User: What chemical problem does this site pose for a binder?

Reply: The target, an HPF/RaiA family ribosome-associated protein, presents a strand edge beside a helix bearing both greasy and charged side chains. A minibinder must satisfy exposed backbone groups while fitting that mixed surface. All structures and outcomes here are computational predictions, computed by a model that scores the interface and not measured by experiment.

User: Here are the sequences.

Target: MKTTINCTKHLDSEHTSVWETTRELIERKHEHLRHLHPDLNKAELHLRAFSRQSEVHLLVHDSRHRLIEAHASASNLDKSISLAFKRAEVQLAKPKHLQNR

Starting binder: SSLSFSSLSPSEKKFLITQLLVRILLFEEQEEEEKEAKEKGEKEEKIKISFEVPPEVMQLFWQYLLESGDVELFRRFARVYAYFAQ

What does the replacement E52T do in the binder's strand?

Reply: It is strongly disfavored by the calculation. Binder Glu52 pairs its backbone with target Leu47 and Ala49 and forms a salt bridge with target Arg48. Threonine still touches Arg48 but loses the bridge and the Ala49 pairing, suggesting that an acid helps secure this end of the strand.

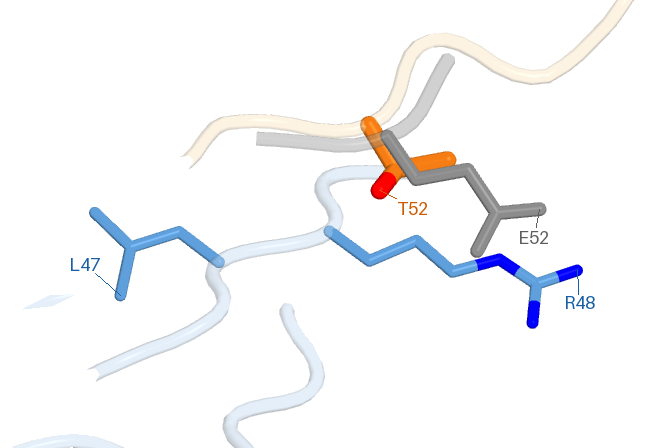
E52T beside target Leu47 and Arg48, with the old side chain gray, the new orange and the target blue. Only one of the repeated predictions is pictured each time, with dashes for its possible hydrogen bonds; the text follows the consensus of the predictions, so the two can differ.

User: And E52R?

Reply: This variant is far inferior by the score, and the model cannot place it reliably. Putting a positive charge where glutamate meets target Arg48 plausibly causes repulsion.

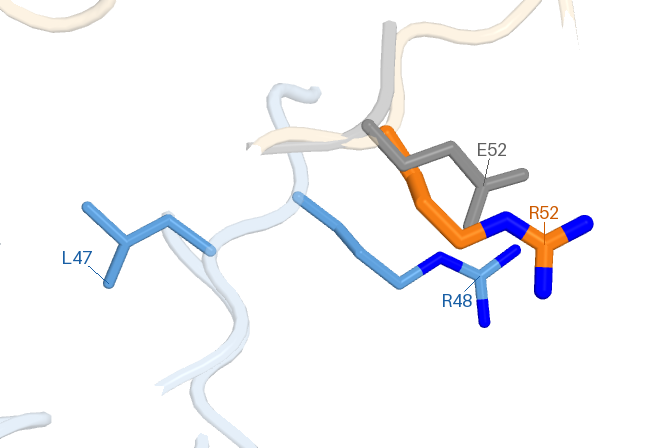
E52R with target Leu47 and Arg48.

User: What about F15V, E33S and F51V together?

Reply: The calculation heavily disfavors them. In the binder's first helix, Phe15 covers target Ser51 through Ser54 and Ser75, whereas valine only grazes Phe50 and Ser51. On the binder's strand, Val51 keeps target Leu47 but loses Ala49. Position 33 has no lasting contact either way. Reduced packing may be responsible, though no replacement is isolated.

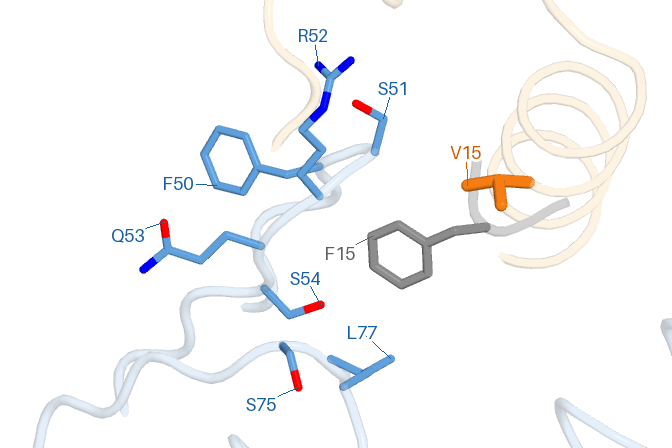
F15V with target Phe50 through Ser54, Ser75 and Leu77.

User: How does L25G fare, in that same helix?

Reply: It is superior by the score and becomes the incumbent. Leucine rests against target Trp19, which glycine hardly reaches. Meanwhile, binder Phe15, Leu21 and Val22 gain contacts with target Asn76, Val18 and Thr22, respectively. Removing bulk may let the helix settle better, despite glycine's usual cost to helical stability.

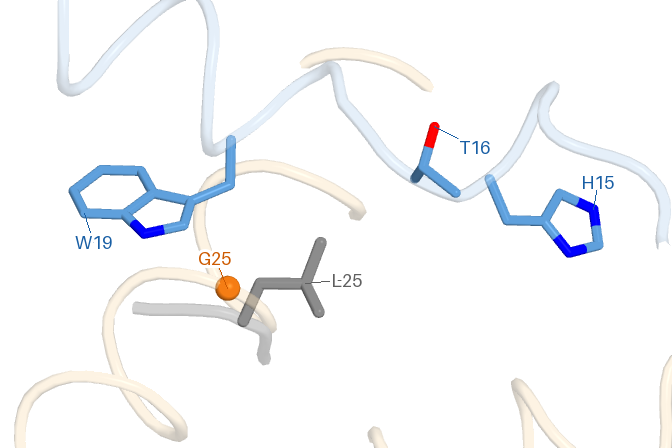
L25G with target His15, Thr16 and Trp19.

User: What does P54S do, just beyond the binder's strand?

Reply: The score is essentially unchanged, so proline stays. It lies against target Arg48 and Ala49. Serine, which has the backbone NH that proline lacks, hydrogen-bonds to Ala49 and touches target Phe50, apparently an even trade.

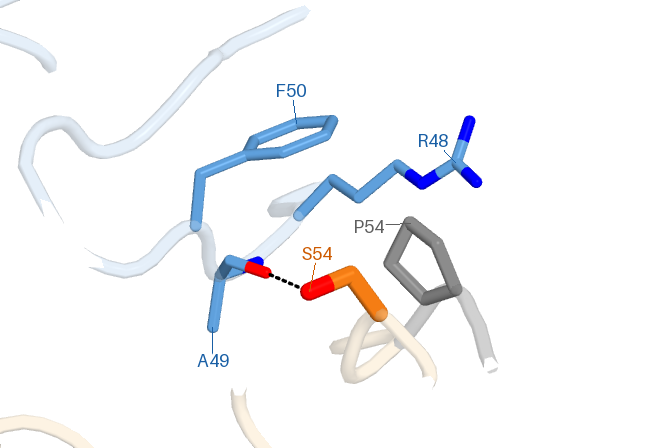
P54S with target Arg48, Ala49 and Phe50.

User: What happens with F15L, T18D and E29Y in the first helix?

Reply: The calculation favors this variant, making it the incumbent. Binder Leu15 retains target Arg52, Gln53, Ser75 and Asn76, and Asp18 meets target Val18 more fully than threonine does. Binder Glu29 has a salt bridge to target Arg23 but sits near the like-charged Glu27. Tyrosine instead lies against Trp19 and Arg23 and hydrogen-bonds to Glu27. Relieved repulsion could help, but the credit belongs to the group.

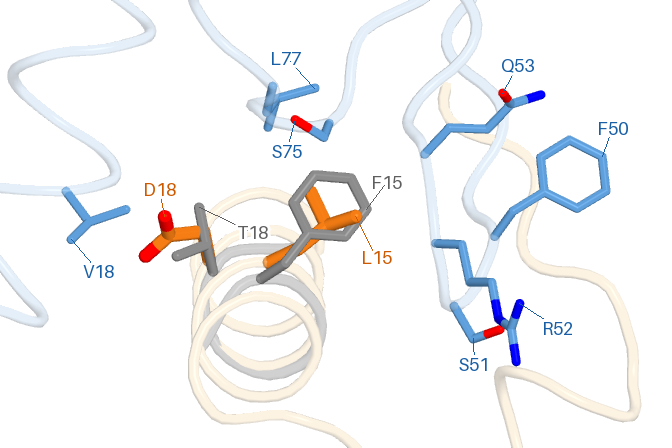
F15L and T18D with target Val18, Phe50 through Gln53, Ser75 and Leu77.

User: And I47L, F51M and Y83F?

Reply: They score about level with the incumbent, which stands. Binder Ile47, just before the strand, nestles among target Ile26, His30, Ala43, Glu44, Leu45 and Phe85; leucine keeps only His30 and Ala43. Binder Met51 holds target Leu47 but loses Arg48 and Ala49, while position 83 stays clear of the target. The contacts do not explain why these losses cost so little.

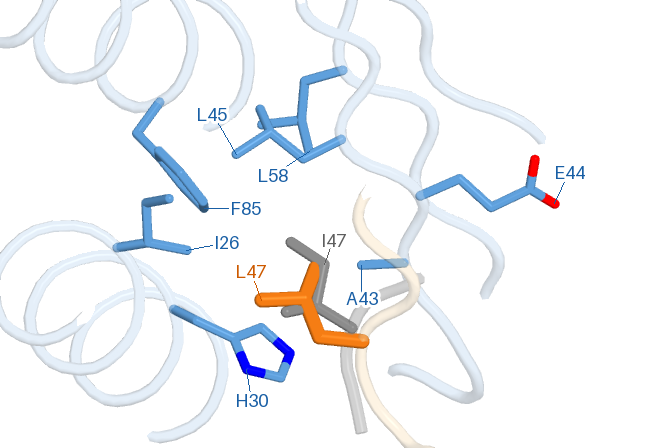
I47L with target Ile26, His30, Ala43 through Leu45, Leu58 and Phe85.

User: How do D18Q, G25V and F51H compare?

Reply: By the score, they are much inferior. Binder Gln18 leaves target Val18, and His51 only brushes target His46 and Leu47. Valine at 25 reaches target Trp19, while binder Leu26 and Tyr29 lose it. Renewed bulk may displace the helix, or polar histidine may suit the strand poorly.

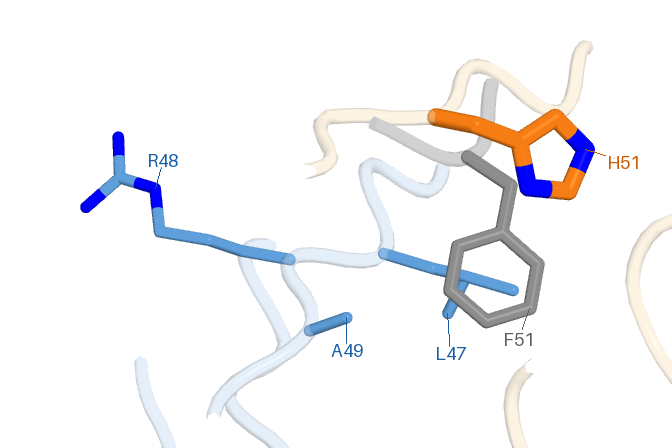
F51H with target Leu47, Arg48 and Ala49.

User: What about I47L alone?

Reply: The calculation is indifferent, and isoleucine stays. Leucine touches target His30, Ala43 and Glu44 but loses Ile26, Leu45 and Phe85. Either aliphatic shape seems acceptable here.

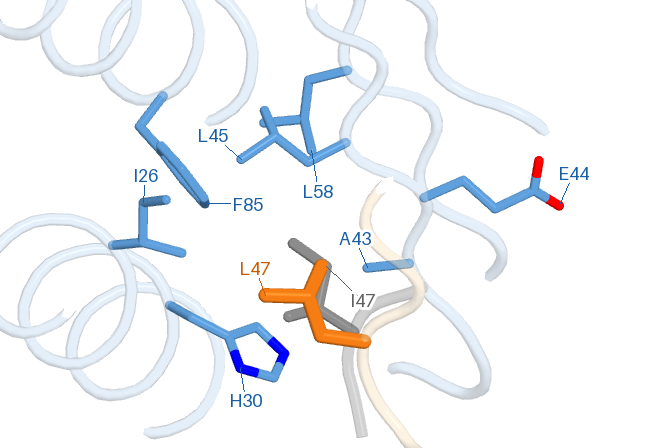
I47L alone, with target Ile26, His30, Ala43 through Leu45, Leu58 and Phe85.

User: What follows from L8M, I49V and E52D?

Reply: No appreciable change in score, so none is kept. Binder position 8, in a loop, skims target Ser51 either way, and Val49 loosens isoleucine's contact with target Ile26. Binder Asp52 preserves the backbone pairing and the salt bridge to target Arg48. Given the threonine and arginine results, charge appears to matter more than length.

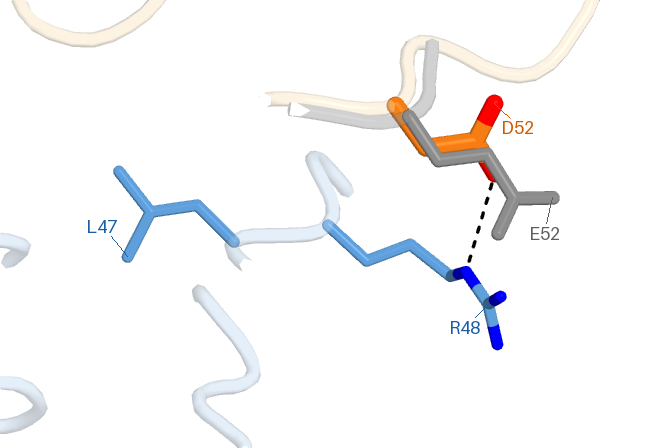
E52D with target Leu47 and Arg48.

User: And L15N, F51I and L73D?

Reply: This combination is sharply disfavored by the calculation. Binder Asn15 hydrogen-bonds to target Ser54 and the Leu77 backbone but gives up leucine's packing on Arg52, Gln53 and Ser75. Binder Ile51 retains only target Leu47. Position 73, in the third helix, makes no stable target contact, though a charge there might disturb the fold. Any of these could contribute.

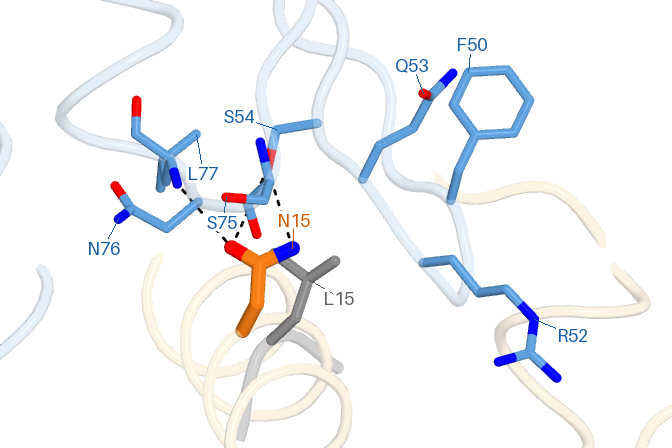
L15N with target Phe50, Arg52 through Ser54, and Ser75 through Leu77.

User: What do Q19R, L26K and I47F do?

Reply: The result is far inferior by the score, with the binder docked differently. In the incumbent, Gln19 hydrogen-bonds to the target's Phe50 backbone and Leu26 leans on target Trp19. Now binder Arg19 meets target Glu14, Lys26 forms a salt bridge with target Asp78, and Phe47 moves to target Leu25 and Arg28. The added charge and bulk probably fit the original site poorly.

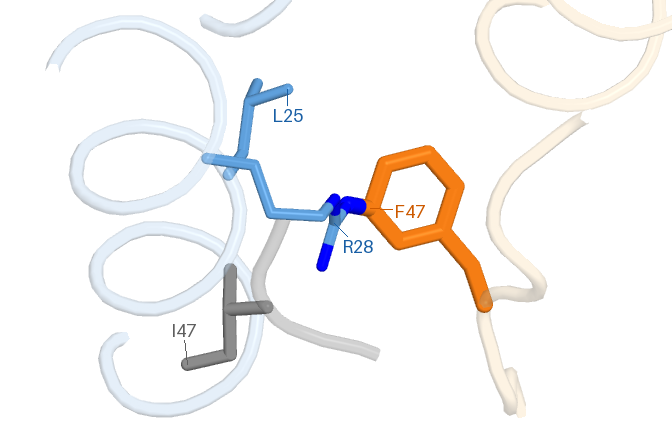
I47F with target Leu25 and Arg28, the old binder overlaid on the new pose.

User: How about I49V by itself?

Reply: It roughly ties with the incumbent and is not adopted. The shorter side chain only skims target Ile26, Leu45 and Leu47, so isoleucine's firmer contact with Ile26 seems dispensable.

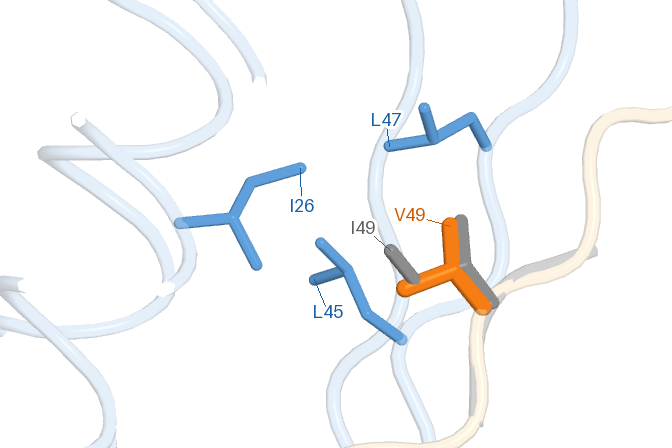
I49V with target Ile26, Leu45 and Leu47.

User: And K48Y, in the binder's strand?

Reply: The calculation has no clear preference, so lysine remains. Both residues pair with the backbone of target Ala43 and Leu45 and touch Glu44. Tyrosine adds target His46, while binder Tyr29 loses its bond to target Glu27. This position probably contributes mainly through its backbone.

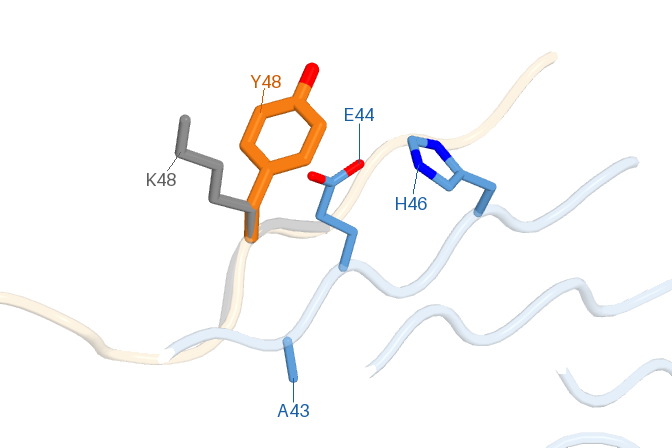
K48Y with target Ala43, Glu44 and His46.

User: What does S50V do, further along that strand?

Reply: The calculation disfavors it by a wide margin. Backbone pairing with target Leu45 and Leu47 survives, but serine's hydrogen bond to target His46 gives way to simple packing. Binder Ile49 and Phe51 also lose target Ile26 and Arg48, respectively. Although valine generally suits strands, a small hydroxyl-bearing residue seems to fit better here.

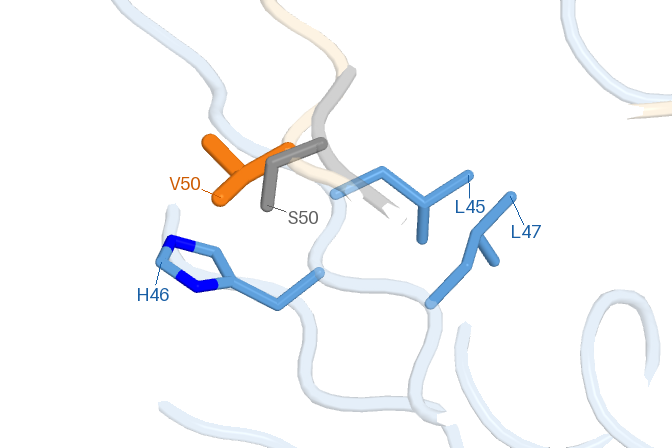
S50V with target Leu45, His46 and Leu47.

User: What about D18E, L26P and L73T?

Reply: They are greatly inferior by the score, and no dependable binding arrangement emerges. In the incumbent, Asp18 touches target Val18, Leu26 touches target Trp19, and Leu73 has no persistent target contact. Proline could break the first helix, but its effect is not isolated.

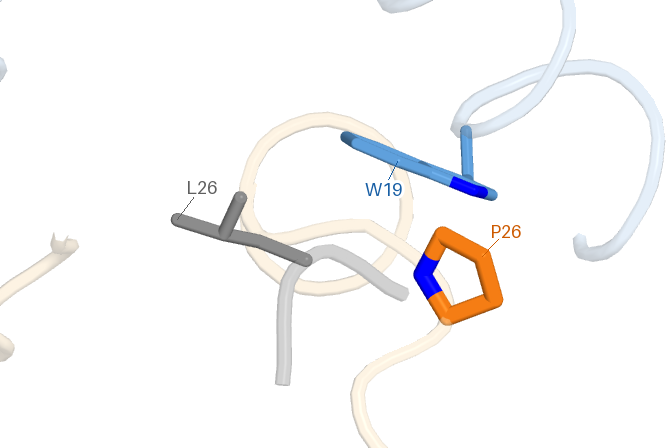
L26P with target Trp19, the variant overlaid on the earlier design's pose.

User: Which design comes out best overall?

Reply: The one carrying L25G plus F15L, T18D and E29Y. It is superior to the start by the score, and its interface is confidently predicted.

Final binder: SSLSFSSLSPSEKKLLIDQLLVRIGLFEYQEEEEKEAKEKGEKEEKIKISFEVPPEVMQLFWQYLLESGDVELFRRFARVYAYFAQ

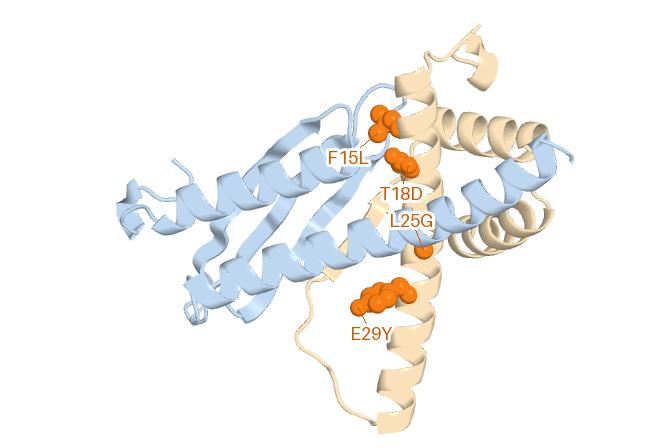
The final complex, target pale blue and binder pale orange, with changed side chains as orange spheres.

User: What does this target want from a binder?

Reply: The predictions favor a strand at binder positions 48 to 52, paired with the target's edge from Ala43 to Ala49. It should carry serine at 50 for target His46 and an acid at 52 for target Arg48. Aliphatic residues suit 47 and 49, position 48 accepts lysine or tyrosine, and 51 accommodates phenylalanine or methionine.

Along the binder's helix, the calculation prefers glycine to leucine at 25, facing target Trp19, with Val22 and Leu26 supplying nearby packing. Leu15, Asp18 and Tyr29 are favored as a set, and Gln19 links the helix to the target's Phe50 backbone.

The clearest replacements to avoid are threonine or arginine at binder position 52 and valine at 50. Valine or asparagine at 15, lysine or proline at 26, and valine, isoleucine or histidine at 51 are also suspect, although they appear only in disfavored combinations.